# Shaping a minibinder against a Parasutterella repeat protein

A phenylalanine projects from a helix of the target, a tetratricopeptide repeat protein from Parasutterella, and a 76-residue minibinder is modelled against the surface around it. All structures and outcomes here come from computation, and none has been measured.

Target sequence, possibly a single domain: MRKSFFFSALILLAATGTHAQDVNTQSCKKGNGQACYLAAIEMHKAKNFGRASELAQKACDLNYAQGCFYLGFNNQNGSKYSQCNVFYKKACDLNLGVGCLALANNVRLGIGVNPSLQAAMPFYQKACELGEPLGCSHVKNPGFEGHMGYLSGGKSEISKH

Starting binder: MSKAEKEINKQAIKMVKKLAKEKGVPVTKEDEKNFAYAVRAMGIGDGLDIDNIDDFIEDLAKSYLKSLKKYLKKKK

Here is the predicted structure of the unmutated complex.
């Protein structure tokens, strides 16, 4: 009985993983943006980064904000800074507060755009309204150097202005 | 943050610290926190059922550290 239980649990876990992957792909084809995003994550884990990007783009086109943020993050990591900001902007427009924060940081620091604290402030304000404390900090104390914007890593010169 | 989100943050920071040491990438506390914010923004720990989430976090951390290393070289 215990061996049968453990064996059944192992089979169920493996089948559940494979079945969830199949279900997400089918739901994605039917226009479910969250399912497209989850399918993109499975392709990312399988190291199929091209397919992952295609599925995340579909999620973003279906207005699933996490798909847009995933693309922004990957484009920024690929040094495609203007492209990353396009995706962060859409994530922000879809009310993902961390998307607003990422865009605001890049605008403040001049990543993919000319640097402008003034242009960043509306995005910090929206991040704050969406419940991101770092957005509120930048609104209350303009010029505060937050922790968002991994391209400022290692004590960038911009953070000392 | 929920208890699950706090645990995912700890996992993200632990993963990026481990890989940074292995790859010789000088990361700050700010770099670690920035990575954890990105993980949270992707909905990880937000009730999404993502199988093998450690593998996903690891892949994100590898990409992040490669980009950070390239960025730090350009700043010099």
């Amino acid at each position: 009985m215990r061996k049968s239980f453990f064996f059944s649990a192992l089979i169920l876990l493996a089948a559940t993983g494979t079945h969830a992957q199949d279900v997400n792909t089918q739901s994605c084809k039917k226009g479910n943006g969250q399912a497209c995003y989850l399918a993109a994550i499975e392709m990312h884990k399988a190291k199929n980064f091209g397919r992952a990007s295609e599925l995340a783009q579909k999620a973003c086109d279906l207005n699933y904000a996490q798909g847009c943020f995933y693309l922004g993050f990957n484009n920024q990591n690929g040094s495609k800074y203007s492209q990353c900001n396009v995706f962060y902007k859409k994530a922000c427009d879809l009310n993902l507060g961390v998307g607003c924060l990422a865009l605001a940081n890049n605008v403040r620091l001049g990543i993919g755009v000319n640097p402008s604290l003034q242009a960043a402030m509306p995005f910090y304000q929206k991040a704050c309204e969406l419940g991101e404390p770092l957005g509120c900090s930048h609104v209350k104390n303009p010029g505060f150097e937050g922790h968002m914007g991994y391209l400022s890593g290692g004590k960038s010169e911009i953070s000392k202005h | 943050m929920s208890k699950a989100e706090k645990e995912i943050n700890k996992q993200a920071i632990k993963m990026v610290k481990k890989l940074a040491k292995e790859k010789g990438v000088p990361v700050t506390k700010e770099d670690e926190k920035n990575f954890a914010y990105a993980v949270r923004a992707m909905g990880i720990g937000d009730g999404l059922d993502i199988d093998n989430i450690d593998d996903f976090i690891e892949d994100l951390a590898k990409s992040y550290l490669k980009s950070l290393k390239k960025y730090l070289k350009k700043k010099k």

That residue, target Phe73, meets the binder's second and third helices. Every substitution below is made in the binder, on the best design so far, and each outcome is relative to that design.

## Design 1

Changing asparagine 34 to serine, phenylalanine 56 to threonine and aspartate 59 to glutamate is predicted to be very damaging. In the starting binder, Phe56 on the third helix rests against target Ile41, His44, Lys45 and Tyr70, while Asp59 forms a salt bridge with target Lys47. The variant has no reliable pose. Losing the ring is a plausible cause, and the starting design stays.

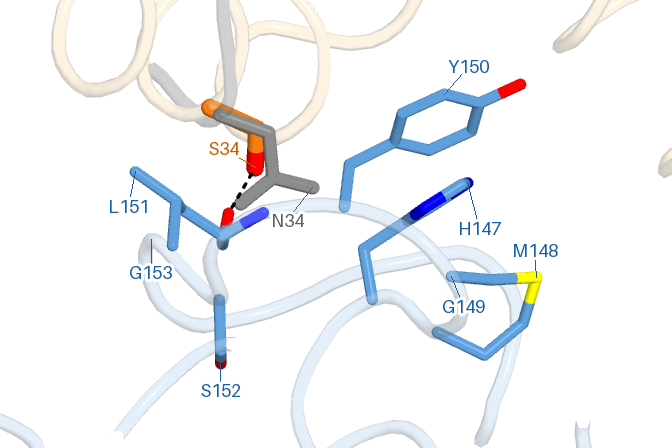
Asparagine 34 to serine near target Gly149 and Tyr150, with the old side chain gray, the new one orange and target residues blue. Dashes in these pictures mark polar contacts in a single prediction; the description keeps to bonds found in a majority of the models.

## Design 2

With methionine 42 to valine and tyrosine 71 to leucine, the modelled interface deteriorates sharply. Met42, on the binder's second helix, reaches target Phe69, Tyr70 and Phe73. The shorter valine keeps only the backbone hydrogen bond to target Tyr37, and the pose shifts. Position 71 had little contact to lose, which points tentatively to the methionine. Neither substitution is kept.

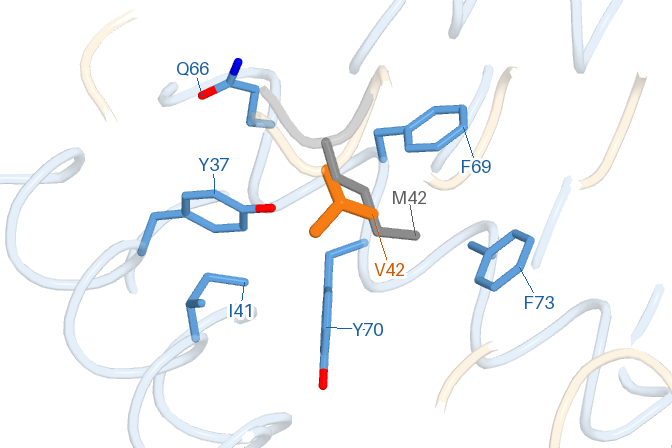
Methionine 42 to valine among target Tyr37, Phe69, Tyr70 and Phe73.

## Design 3

Glutamate 30 to asparagine and phenylalanine 56 to histidine make the binder far less likely to bind, by the model. Binder Glu30 had leaned on target His147. Histidine retains a ring at 56, but a smaller, more polar one, perhaps ill suited to target Ile41 and Tyr70. No dependable pose emerges, and the pair is dropped.

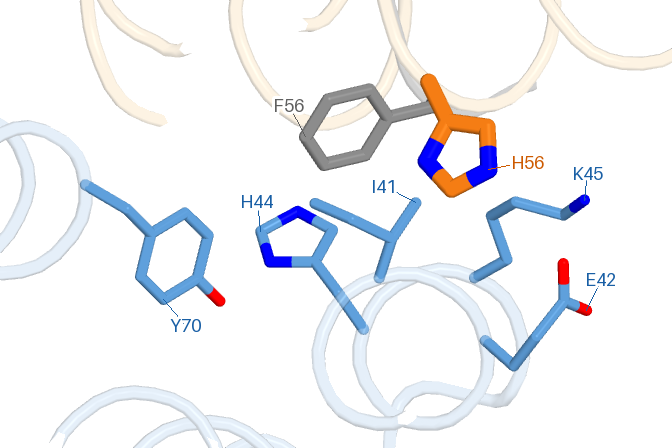
Phenylalanine 56 to histidine near target Ile41, His44, Lys45 and Tyr70, with the variant laid onto the earlier pose.

## Design 4

Substituting methionine 42 to serine and lysine 70 to serine is predicted to be severely damaging. Binder Lys70 only grazed target Ser79, so the likelier loss is the methionine, whose aromatic neighbours a small polar serine could hardly cover. The model cannot place this variant with confidence, and it is discarded.

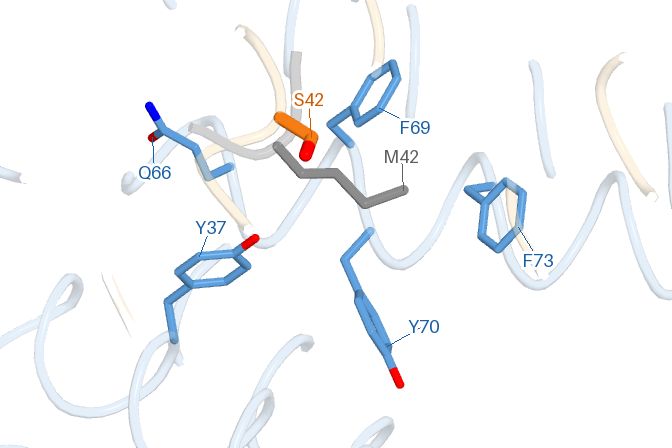
Methionine 42 to serine beside target Phe69, Tyr70 and Phe73.

## Design 5

With asparagine 34 to aspartate, serine 67 to asparagine and tyrosine 71 to glutamate, the modelled interface improves greatly. Binder Asp34 turns a faint contact into a hydrogen bond with the backbone of target Tyr150. On the third helix, Asn67 still lies against target Asn77, as serine did, and its longer amide adds hydrogen bonds to target Ser79 and the Gln76 backbone. Binder Glu71 accepts one from target Tyr81.

These well-matched polar partners probably outweigh the lost bond between binder Ser63 and target Asn77, although no single substitution can be credited. This becomes the best design so far.

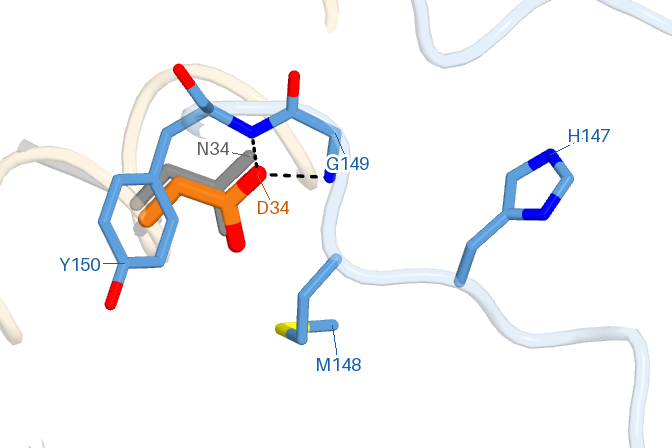
Asparagine 34 to aspartate beside target His147, Met148, Gly149 and Tyr150.

## Design 6

Serine 63 to glycine, glutamate 71 to leucine and lysine 76 to glutamine are together predicted to be very damaging. Leucine cannot hydrogen-bond to target Tyr81, and glycine, which also tends to destabilize helices, nearly loses touch with target Asn77. Position 76 has no lasting contact either way. The pose shifts, and binder Asn67 loses its bond to the target Gln76 backbone. Design 5 stands.

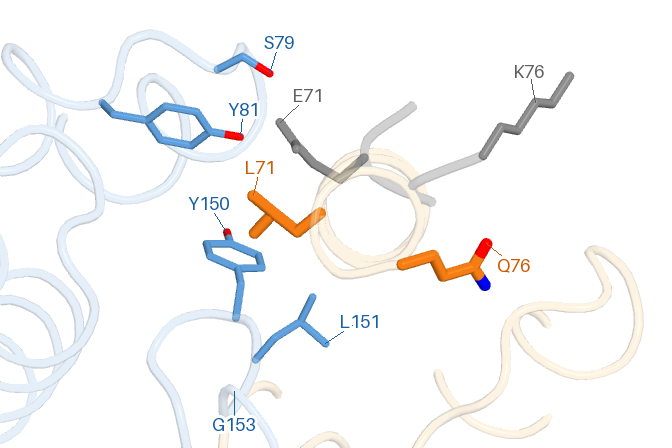
Glutamate 71 to leucine and lysine 76 to glutamine, with target Ser79, Tyr81 and Tyr150.

## Design 7

Asparagine 52 to threonine with lysine 70 to asparagine is predicted to be tolerated, with about the same result as before. Binder Thr52, in a loop, gains a hydrogen bond to target Lys45, while position 70 gives up one to target Ser79. The pose shifts and trades other contacts, apparently evenly. Neither substitution is carried forward.

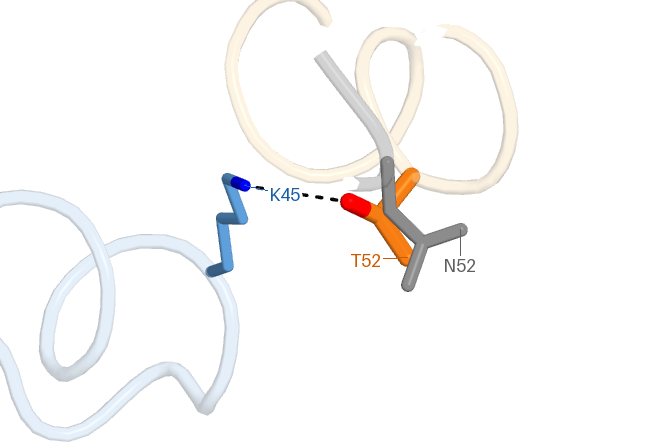
Asparagine 52 to threonine next to target Lys45.

## Design 8

After aspartate 34 to alanine and alanine 41 to proline, the binder is less likely to bind, by the model. Alanine cannot make the aspartate's hydrogen bond to the target Tyr150 backbone. Binder Pro41 preserves contact with target Phe69 and Val98, but may strain the second helix. Either could explain the decline, and both are rejected.

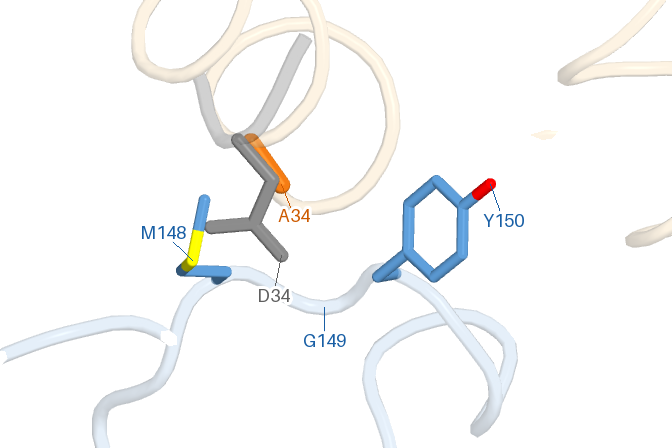
Aspartate 34 to alanine beside target Met148, Gly149 and Tyr150.

## Design 9

The modelled interface deteriorates badly with alanine 41 to phenylalanine, phenylalanine 56 to lysine and leucine 60 to asparagine. The binder adopts a different pose, in which its Phe41 reaches target Phe69, Phe73, Tyr88 and Ala102. The polar replacements at 56 and 60 find no steady partners, abandoning the patch around target Ile41 and the leucine's hold on target Phe73. Design 5 remains the base.

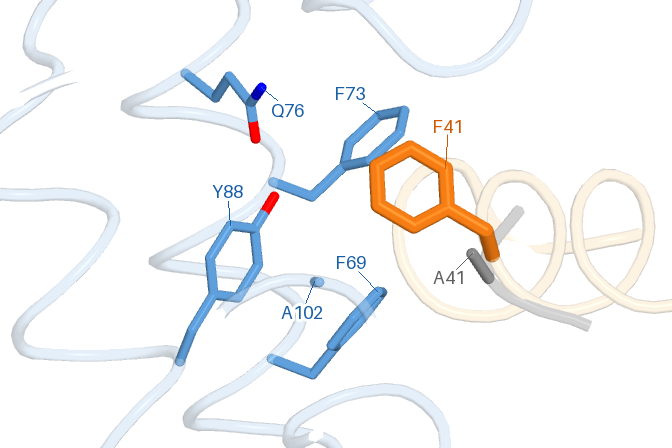
Alanine 41 to phenylalanine near target Phe69, Phe73, Tyr88 and Ala102, with the old binder laid onto the new pose.

## Design 10

Phenylalanine 35 to isoleucine, phenylalanine 56 to leucine and asparagine 67 to aspartate leave the binder much less likely to bind, by the model. Two rings disappear, including the one at 35 that met target Phe73. Aspartate also lacks the amide hydrogens with which binder Asn67 could donate to the target backbone. Without a trustworthy pose these explanations are tentative, and nothing is retained.

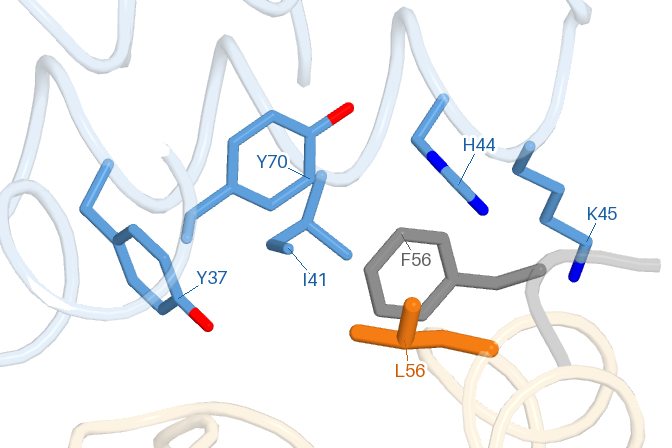
Phenylalanine 56 to leucine among target Ile41, His44, Lys45 and Tyr70.

## Design 11

Aspartate 46 to proline with lysine 76 to glutamine is predicted to be advantageous. Binder Asp46 only brushed target Gln66, whereas Pro46 makes a backbone hydrogen bond to target Gln34, perhaps because proline restrains the loop. Position 76 still has no steady contact. Binder Asp31 and Asp34 gain hydrogen bonds to target Ser156 and the Leu151 backbone respectively, although binder Arg40 loses its salt bridge to target Glu132. This is now the best design so far.

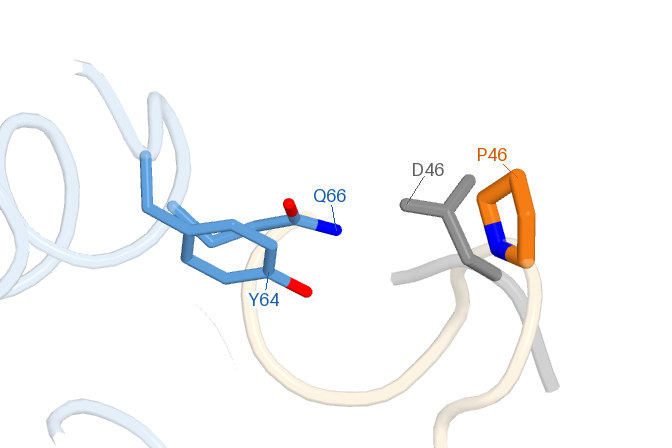
Aspartate 46 to proline near target Tyr64 and Gln66.

## Design 12

With glutamate 30 to alanine and tyrosine 64 to alanine, the modelled interface deteriorates steeply. Binder Glu30 was marginal, but Tyr64 lay against target Phe73 and Tyr150, and alanine reaches only target Leu151. Fresh packing along the second helix apparently cannot make up for the missing ring and several lost hydrogen bonds. Design 11 is retained.

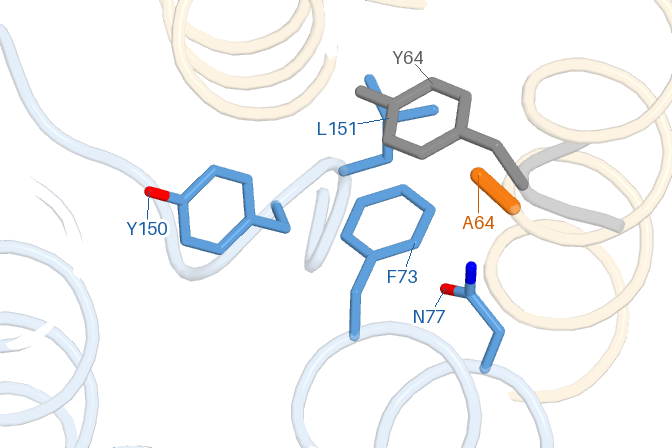
Tyrosine 64 to alanine with target Phe73, Asn77, Tyr150 and Leu151.

## Design 13

Lysine 33 to leucine and asparagine 52 to lysine make the binder more likely to bind, by the model. Direct contacts explain little, since binder Leu33 just skims target Leu151 and position 52 stays marginal to target Lys45. The benefit may be indirect. Binder Arg40 regains its salt bridge, and binder Asp31 no longer sits close to the like charge of target Glu157, although the recent hydrogen bonds from 31 and 34 disappear. Both substitutions join the best design so far.

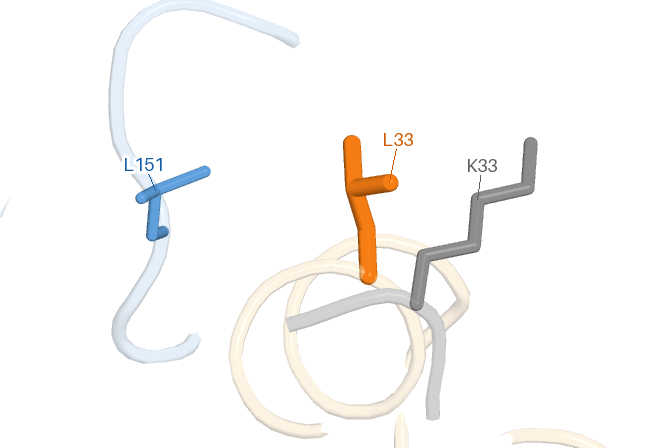
Lysine 33 to leucine beside target Leu151.

## Design 14

Aspartate 34 to glutamine, methionine 42 to tryptophan and tyrosine 64 to tryptophan are predicted to be highly damaging. In a different pose, binder Trp42 touches target Phe73 and Ile158 but leaves Phe69 and Tyr70, and binder Trp64 exchanges target Phe73 for Tyr150. The bulky rings may not fit where the original side chains did. Design 13 stands.

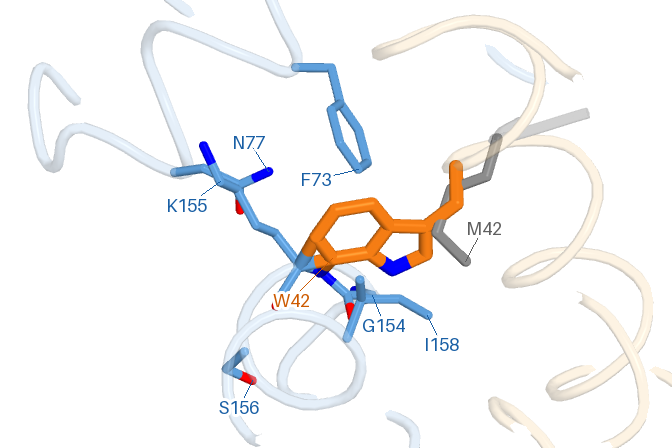
Methionine 42 to tryptophan near target Phe73 and Ile158, with the old binder laid onto the new pose.

## Design 15

The modelled interface is essentially unchanged by leucine 33 to methionine and lysine 75 to proline. Binder Met33 settles against target His147, while position 75 loses a faint contact with target Glu157 and Ile158. Both positions seem peripheral, and the substitutions are not adopted.

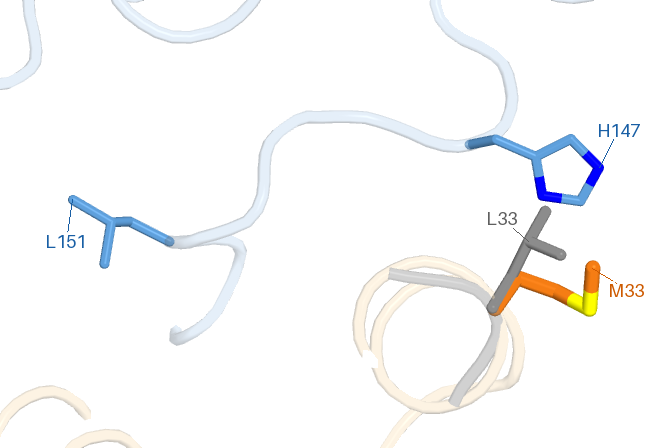
Leucine 33 to methionine near target His147 and Leu151.

## Design 16

Aspartate 31 to glutamine with glutamate 71 to isoleucine is predicted to be damaging. Position 31 had little contact to lose, but isoleucine, like leucine earlier, cannot keep the hydrogen bond to target Tyr81. Binder Phe56 also slips from target Lys45 and Tyr70. Gains elsewhere appear insufficient, and the pair is set aside.

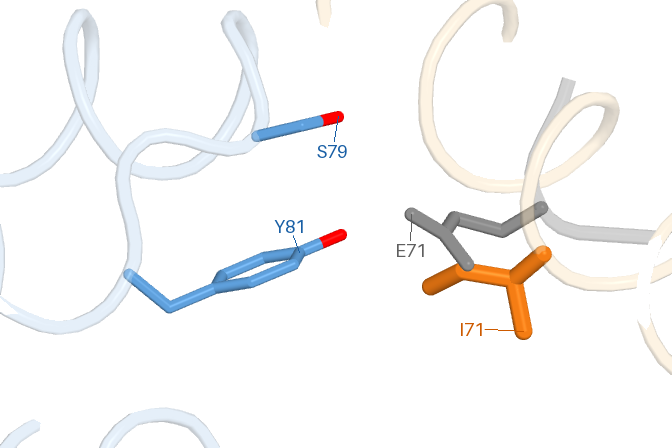
Glutamate 71 to isoleucine beside target Ser79 and Tyr81.

## Design 17

Alanine 41 to isoleucine and proline 46 to asparagine make binding far less likely, by the model. Binder Ile41 adds target Phe73 to its contacts, but in a different pose, where binder Asn46 bonds to target His44 in place of Gln34. Crowding at 41 or a looser loop could be responsible. Design 13 stays.

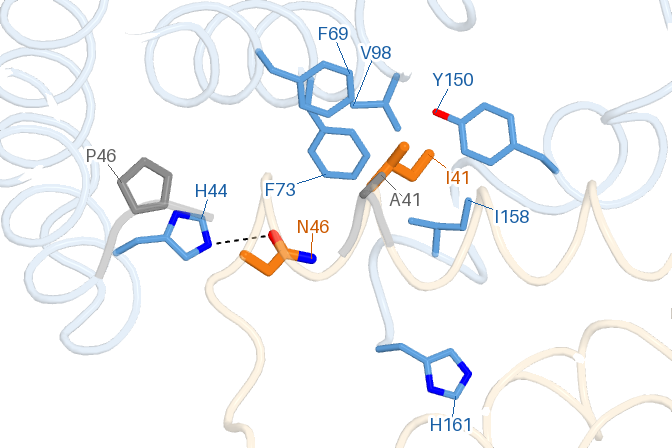
Alanine 41 to isoleucine and proline 46 to asparagine with target His44, Phe69, Phe73 and Val98, the old binder laid onto the new pose.

## Design 18

With alanine 41 to leucine, aspartate 55 to tryptophan and asparagine 67 to threonine, the modelled interface deteriorates greatly. Enlarging position 41 again accompanies a different pose, with leucine meeting target Phe69 and Phe73 but missing Val98. Position 55 leaves target Lys45, and binder Thr67 makes none of the asparagine's hydrogen bonds. The substitutions are discarded.

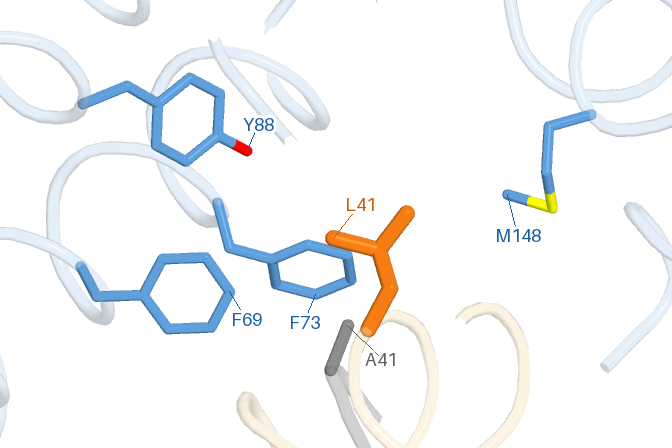
Alanine 41 to leucine near target Phe69 and Phe73, with the old binder laid onto the new pose.

## Design 19

Phenylalanine 56 to leucine, aspartate 59 to serine and glutamate 71 to arginine are predicted to be very damaging. In a shifted pose, binder Leu56 keeps target Ile41 and His44 but misses Lys45 and Tyr70. Binder Ser59 bonds to target His44 yet has no charge to pair with Lys47, and binder Arg71 leaves target Tyr81. None is kept.

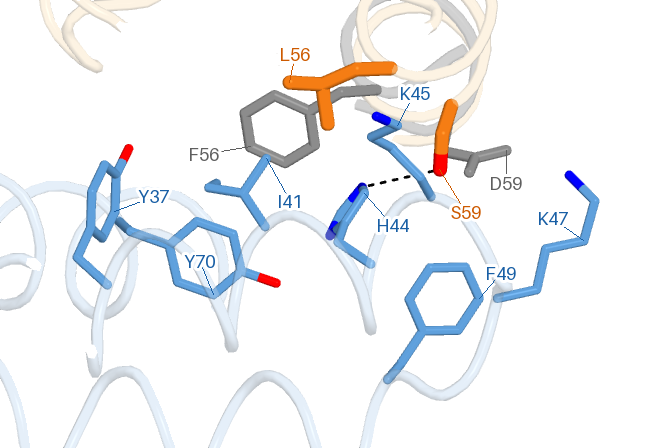
Phenylalanine 56 to leucine and aspartate 59 to serine among target Ile41, His44, Lys45, Lys47 and Tyr70.

## What this target wants from a binder

Design 13 is the best overall. It carries the substitutions of designs 5, 11 and 13, has a confidently modelled interface, and is predicted to be much more likely to bind than the starting design.

Final binder: MSKAEKEINKQAIKMVKKLAKEKGVPVTKEDELDFAYAVRAMGIGPGLDIDKIDDFIEDLAKSYLKNLKKELKKKQ

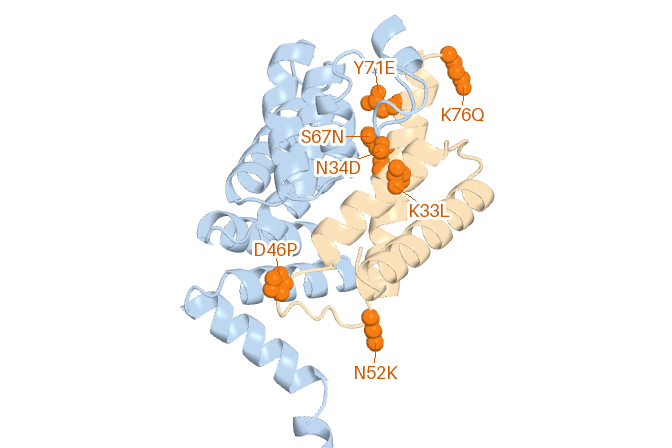
The final complex, with the target pale blue, the binder pale orange and side chains that differ from the start as orange spheres.

The predictions favor a hydrophobic core in which binder Phe35, Ala38, Met42, Leu60 and Tyr64 surround target Phe73. They favor a long, flexible methionine at 42, a small alanine at 41 against target Phe69 and Val98, and phenylalanine at 56 against target Ile41 and Tyr70. Every design replacing one of these three fares worse, though always with other substitutions present.

Around that core, the model prefers matched polar groups. Binder Asn67 serves target Gln76, Ser79 and Tyr81, Ser63 serves target Asn77, and Glu71 serves target Tyr81. Binder Asp59 and Arg40 complement the charges of target Lys47 and Glu132, and Pro46 may set the loop backbone against target Gln34.

The changes to avoid, by these predictions, are bulk or proline at 41, shorter or bulkier residues at 42, loss of the ring at 56 or 64, and hydrophobic or positive replacements for Glu71. Binder positions 33, 52, 70 and 75 appear to allow more freedom.